Biochemist: How does a nanobody grip a helical surface where small and greasy side chains lie among asparagines and threonines? Burying the former is favorable, but the latter give up water and need hydrogen bonds in return. The target is a regulatory LuxR family protein from Shinella, possibly just one domain of it.

The target sequence is MTSTTQCPLPARLIEIVSLIADGLSAKEIAKRLGISPTTINNYIATAMAITGVHRSTALVATALRKGWIE

The starting nanobody, which I take as the first reference, is QVQLVESGGGLVQAGGSLRLSCTASGYTSDLNNMAWYRQAPGKERELVAAIASDGFTHYADSVKGRFTISRDNTKNTVSLQMDSLKPEDTAVYYCNAIRILRGTYDADDFWGQGTQVTVSS

Modelled complex:
């Protein structure tokens, strides 16, 4: 599995950011992926640390602008 | 609300090691991520390593295999073991913490004042 061009996020985090962009809640993402909502929030915080943004709208916008998700 | 205090910086020769430590105080429950960033003169601040409260880690490619991040949730401390140091690692290293706000995907972030690491050739 290769990441999108120049994407700094691990594949697991890209997947979670994509689901956030689709409008899923942490609970819904947790159910779909079979992990706890706390774990989802931990991954979101990791994605925010990597990208330097601290709002979900900015995280999604950054991922879209950079071509990391579609 | 949350204060972050770094320690462990200093001067070291290339090939040497340093261990940075950062302790969070104040309202420290639910710190979903803690991280180390660095900023060299004339460069943008960059992520070095991050560690989630459950132990999930991420490293910048430039430090993989040389740096190890670890976290003690009972002491709210994050550490960065830096081995095989290179002059390119010279920077101010900043501790960061992120809390995801309940009911949203937005976050508060907290920053330390930084600690200088200098690696001489």
């Amino acid at each position: 599995m290769t990441s999108t061009t120049q994407c700094p996020l691990p594949a697991r985090l890209i997947e979670i950011v994509s689901l956030i962009a689709d409008g899923l809640s942490a609970k819904e993402i947790a159910k779909r992926l079979g992990i706890s909502p706390t774990t989802i929030n931990n991954y979101i915080a990791t994605a925010m640390a990597i990208t330097g943004v601290h709002r979900s709208t900015a995280l999604v916008a950054t991922a879209l602008r950079k071509g990391w998700i579609e | 609300q949350v204060q972050l205090v770094e320690s462990g910086g200093g001067l070291v020769q290339a090939g040497g090691s340093l261990r940075l430590s950062c302790t969070a105080s104040g309202y420290t429950s639910d710190l979903n991520n803690m991280a180390w960033y660095r900023q060299a003169p004339g460069k943008e601040r960059e992520l070095v390593a991050a560690i989630a409260s459950d132990g999930f880690t991420h490293y910048a490619d430039s430090v993989k295999g040389r740096f190890t991040i670890s976290r003690d949730n009972t002491k709210n401390t994050v550490s960065l073991q830096m081995d095989s140091l290179k002059p390119e690692d010279t920077a101010v290293y900043y501790c960061n913490a992120i809390r995801i706000l309940r009911g949203t995907y937005d976050a508060d972030d907290f920053w330390g004042q930084g600690t200088q690491v200098t690696v001489s050739s």

Structural biologist: All the structures and changes in binding here are predictions, not measurements. Numbering runs sequentially along each chain, without an antibody scheme.

Biochemist: The first design is N33L/D54N/H58Y/Y105N. What do the original residues touch?

Structural biologist: In the binder, Asn33 of CDR1 rests on target Ala45. In CDR2, Asp54 grazes target Asn42 and His58 meets Ile50. Tyr105 of CDR3 lies against target Ile20, Ser25, Ala26, Ile44 and Ser56, and hydrogen-bonds to the backbone from Leu24 to Ala26.

Predicted affinity rises, and this becomes the reference. Leu33 reaches target Thr46 as well as Ala45, Asn54 brushes Thr39 and Asn42, and Tyr58 stays on Ile50. Asn105 covers less surface but keeps the backbone bonds to Leu24 and Ala26. Better nonpolar contact at 33 may help, though no single mutation can take the credit.

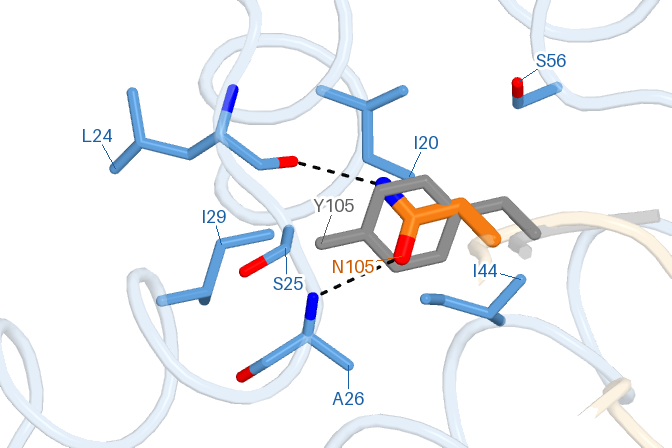
Y105N near target Ile20, Leu24, Ser25, Ala26 and Ile44, with the old side chain gray, the new one orange and target residues blue. Only one of the repeated predictions is pictured each time, with dashes for its possible hydrogen bonds; the text follows the consensus of the predictions, so the two can differ.

Biochemist: What about S53L/F56M/I98M/I100Q?

Structural biologist: Binder Ser53 hydrogen-bonds to target Asn42, and Phe56 leans on Thr46. In CDR3, Ile98 covers target Ala45 and Ala49, while Ile100 lies across Asn41, Ile44 and Ala45.

Predicted affinity falls sharply. Leu53 has no lasting contact, and Gln100 bonds to target Asn41 but leaves Ile44 and Ala45. Met56 shifts to Asn42 and Tyr43, and Met98 adds Met48. Binder Asn32 also loses its bond to target Asn42. The lost bonds and nonpolar cover probably outweigh the gains, including a salt bridge from binder Asp108 to target Arg55.

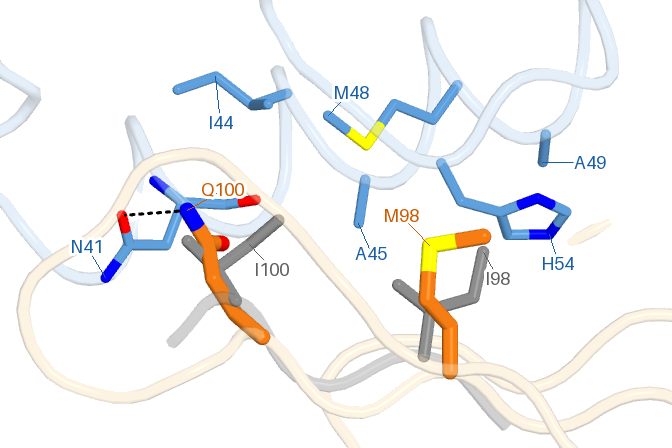
I98M and I100Q with target Asn41, Ile44, Ala45, Met48 and Ala49.

Biochemist: Does D108E change anything?

Structural biologist: In the reference, binder Asp108 of CDR3 has no persistent partner on the target. Predicted affinity holds about level, so Asp stays. Glu108 finds no partner either, and presumably just carries the same charge in solvent.

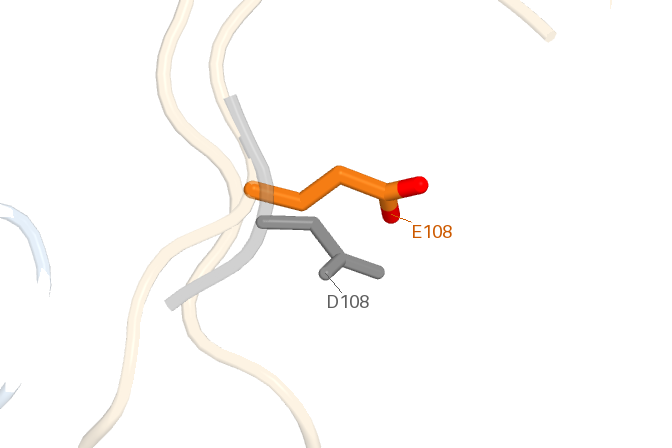
D108E, with no target residue near enough to be drawn.

Biochemist: And I100P?

Structural biologist: That replaces the binder isoleucine spanning target Asn41, Ile44 and Ala45. There is a large fall in predicted affinity. Pro100 makes no stable contact with the target. Its ring likely cannot reach that helix, and it may also distort CDR3 by restricting the backbone.

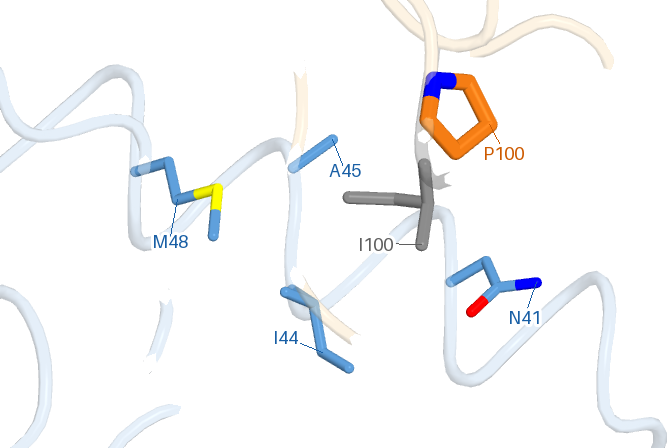
I100P beside target Asn41, Ile44, Ala45 and Met48.

Biochemist: What happens with L33F?

Structural biologist: Binder Leu33 sits against target Ala45 and Thr46. With Phe, predicted affinity falls steeply. The complex has no reliable predicted arrangement, so there are no new contacts to read. An aromatic ring may be too bulky this close to the helix.

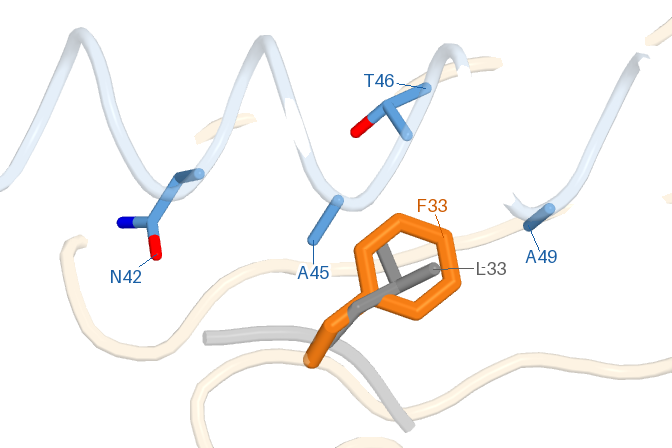
L33F with target Asn42, Ala45, Thr46 and Ala49.

Biochemist: How does S53F fare?

Structural biologist: Binder Ser53 offers its hydroxyl to target Asn42. Predicted affinity falls, and the serine is kept. Phe53 only skims Asn42 and cannot hydrogen-bond through its side chain, so it seems to give up a polar partner without finding a greasy one.

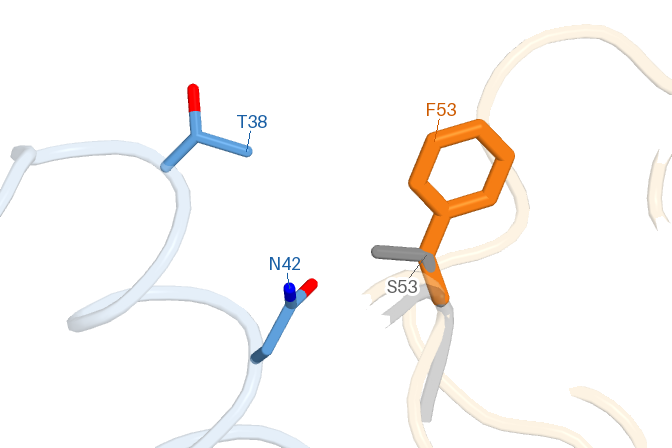
S53F near target Thr38 and Asn42.

Biochemist: Next is I98A.

Structural biologist: Binder Ile98 contacts target Ala45 and Ala49. The mutation raises predicted affinity, making this design the reference. Yet Ala98 has no consistent target contact, and the binder's framework Tyr37 loses its bond to the backbone of target Ala49. The contacts don't explain the gain. Relief of crowding is one possibility.

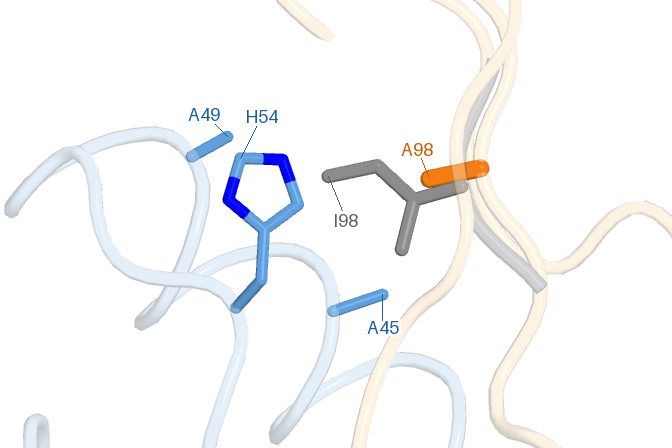
I98A with target Ala45, Ala49 and His54.

Biochemist: What does A52Q/F56M/Y58N/I100T do?

Structural biologist: Binder Ala52 of CDR2 touches target Asn42, Phe56 now lies on Tyr43 and Thr46, Tyr58 covers Ile50, and Ile100 spans Asn41, Ile44 and Ala45.

Predicted affinity falls a long way. Gln52 gains a bond to target Thr46, but Met56 keeps only Tyr43, Asn58 moves from Ile50 to Thr46, and Thr100 keeps only Asn41. The bond that binder Asn54 makes to target Asn42 in the current reference also goes. Uncovering both target isoleucines is a plausible cost, although the mutations cannot be separated.

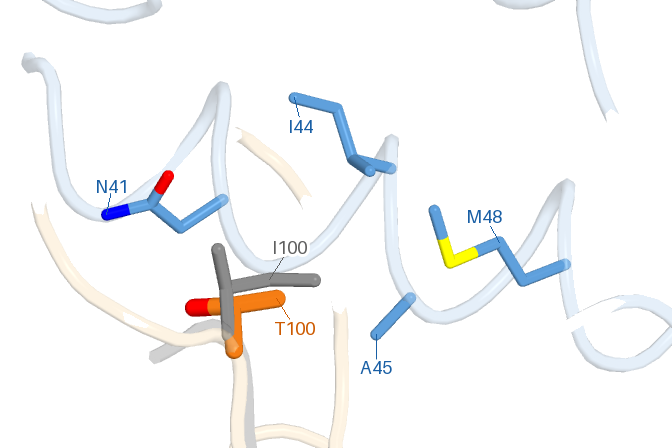
I100T beside target Asn41, Ile44, Ala45 and Met48.

Biochemist: And Y58R by itself?

Structural biologist: The ring of binder Tyr58 rests on target Ile50. Arginine brings a severe fall in predicted affinity. Arg58 still reaches Ile50, but binder Asn54 loses its bond to target Asn42. A flexible, charged chain is probably a poor replacement for a ring on this nonpolar spot, and it may unsettle CDR2.

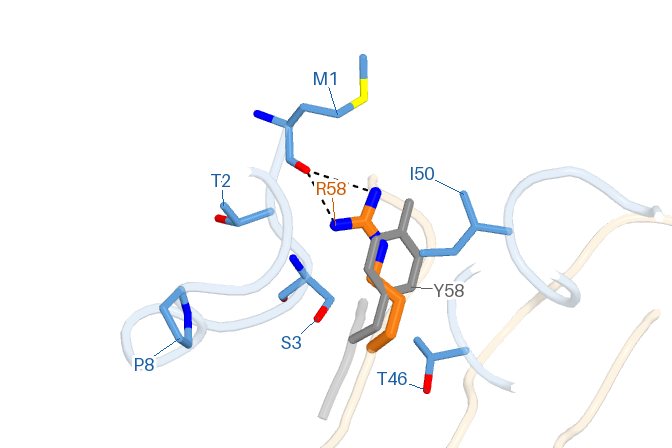
Y58R with target Pro8, Thr46 and Ile50 and the target's N-terminal residues.

Biochemist: What comes of L33S?

Structural biologist: Binder Leu33 bridges target Ala45 and Thr46, and predicted affinity falls when serine replaces it. Ser33 touches only Ala45. Binder Tyr37 regains its backbone bond, while Asn32 and Ala107 fit less closely against target Asn42 and His54. Serine appears too small and polar to fill the space.

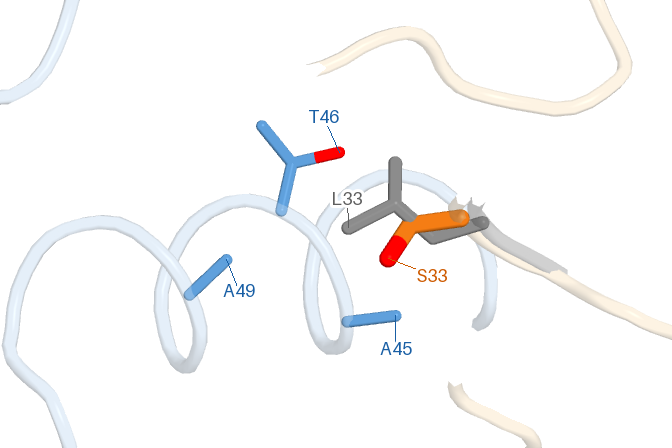
L33S against target Ala45, Thr46 and Ala49.

Biochemist: How about A107N?

Structural biologist: Binder Ala107 in CDR3 nestles against target His54, and their backbones hydrogen-bond. Predicted affinity falls here. Asn107 keeps the backbone bond, adds another bond to His54 and touches Met48, but binder Asp109 loses its hydrogen bond and close contact with that histidine. The new side chain seems to displace an existing partner.

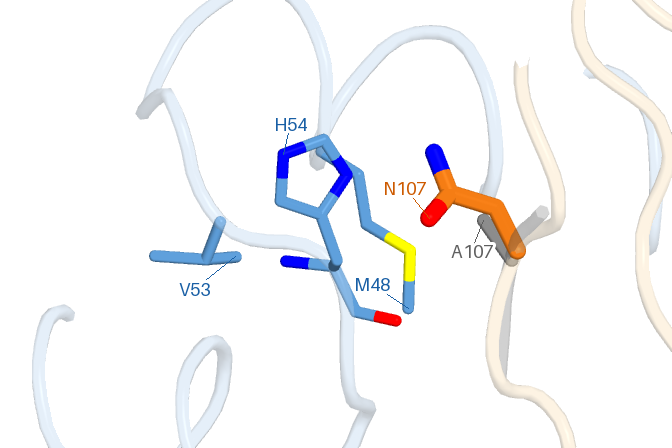
A107N with target Met48, Val53 and His54.

Biochemist: What about L33F now that the reference carries Ala98?

Structural biologist: Binder Leu33 still lies on target Ala45 and Thr46. Once more, predicted affinity falls heavily, and no trustworthy binding geometry emerges. If bulk is the problem, trimming residue 98 does not make room for the ring.

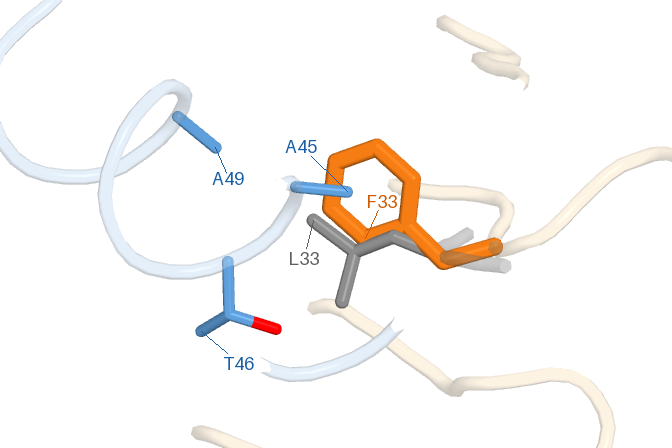
L33F beside target Ala45, Thr46 and Ala49.

Biochemist: Then comes L33V/N54S/F56H/I100V.

Structural biologist: Binder Leu33 meets target Ala45 and Thr46, Asn54 bonds to Asn42, Phe56 covers Tyr43 and Thr46, and Ile100 contacts Asn41, Ile44 and Ala45.

Together the mutations lower predicted affinity. Val33 keeps the leucine's partners, but Ser54 merely brushes target Asn42, His56 drifts out of regular contact, and Val100 loses Ala45. Individually modest substitutions may add up to a looser fit.

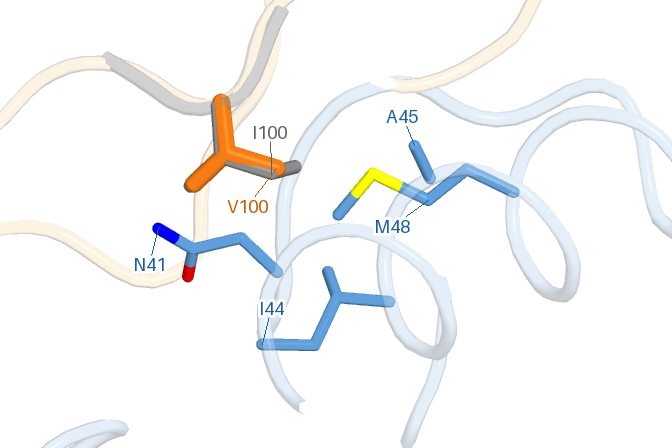
I100V with target Asn41, Ile44, Ala45 and Met48.

Biochemist: What does N105M do?

Structural biologist: Binder Asn105 hydrogen-bonds to the backbone of target Leu24 and Ala26 and touches Ile44. Predicted affinity rises, and the reference takes on the mutation. Met105 gives up those bonds and settles against target Ile20, Ser25, Ala26 and Ile44, much of the surface the original tyrosine occupies. Burying a flexible nonpolar chain there is likely worth more than the asparagine's bonds, which must compete with water.

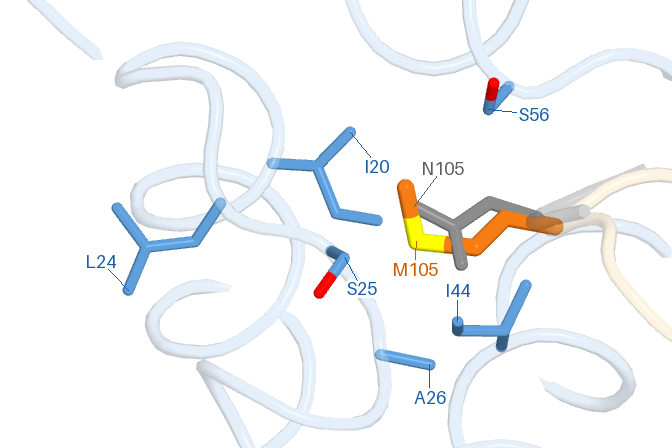
N105M among target Ile20, Leu24, Ser25, Ala26, Ile44 and Ser56.

Biochemist: And Y58W?

Structural biologist: In this reference, binder Tyr58 touches target Pro10 as well as Ile50. Predicted affinity is essentially unchanged, so Tyr remains. Trp58 keeps those contacts and bonds to the backbone of target Pro8. Either ring seems to cover the patch adequately, and the added bond may only repay the cost of shedding water.

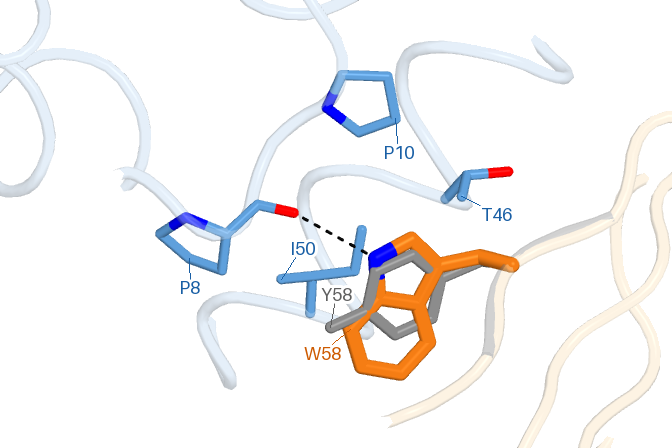
Y58W with target Pro8, Pro10, Thr46 and Ile50.

Biochemist: What about N54F/F56T/Y58T/D109N?

Structural biologist: Binder Asn54 bonds to target Asn42, Phe56 rests on Tyr43 and Thr46, and Tyr58 on Pro10 and Ile50. Asp109 of CDR3 lies against target His54 and bonds to it.

The result is a fall in predicted affinity. Phe54 trades its bond for contact with target Thr38 and Thr39, Thr56 no longer holds the target, and Thr58 keeps only Ile50. Asn109 still bonds to His54 but sits less snugly. Losing the rings at 56 and 58 may be the main cost, though this design cannot isolate it.

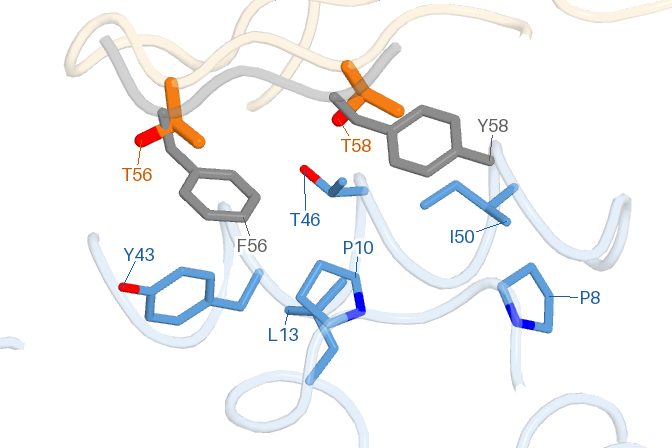
Y58T and F56T near target Pro10, Tyr43, Thr46 and Ile50.

Biochemist: Which design comes out best overall?

Structural biologist: The one carrying N33L/D54N/H58Y/I98A/Y105M relative to the start. Its predicted affinity is far higher, and its interface is modelled with confidence.

Its sequence is QVQLVESGGGLVQAGGSLRLSCTASGYTSDLNLMAWYRQAPGKERELVAAIASNGFTYYADSVKGRFTISRDNTKNTVSLQMDSLKPEDTAVYYCNAARILRGTMDADDFWGQGTQVTVSS

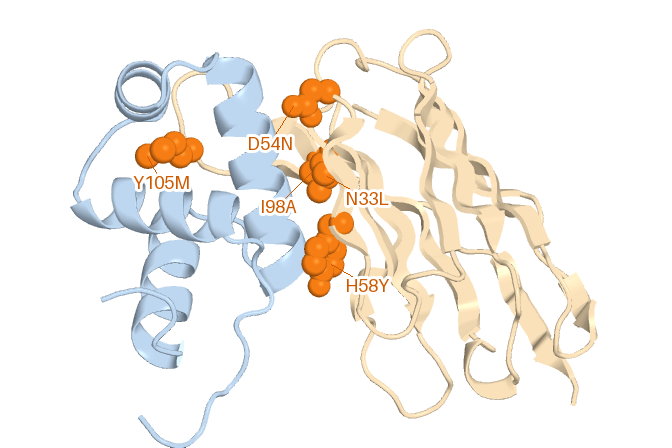
The whole final complex, with the target pale blue, the binder pale orange and the side chains that differ from the start as orange spheres.

Biochemist: So what does this target want from a binder?

Structural biologist: The predictions favor well-fitted nonpolar side chains along the target helix from Asn41 to Ile50. That means binder Leu33 on Ala45 and Thr46, Ile100 on Asn41, Ile44 and Ala45, and framework Leu47 on Ala49 and Ile50. They favor Tyr or Trp at binder 58, over target Pro10 and Ile50, and Met over Asn at 105, beside Ile20 and Ile44. Phe56 also looks worth keeping, although it is only replaced alongside other mutations.

Polar partners complete the modelled interface. Binder Asn32, Ser53 and Asn54 bond to target Asn42, Asp106 forms a salt bridge with Arg55 and bonds to Ser56, and Asp109 and the backbone of Ala107 hold His54. Alanine is preferred to Ile at binder 98 and to Asn at 107.

The predictions argue against Phe or Ser at binder 33, Phe at 53, Arg at 58 and Pro at 100, and against adding a hydrogen bond that displaces an existing one or leaves the target's isoleucines uncovered.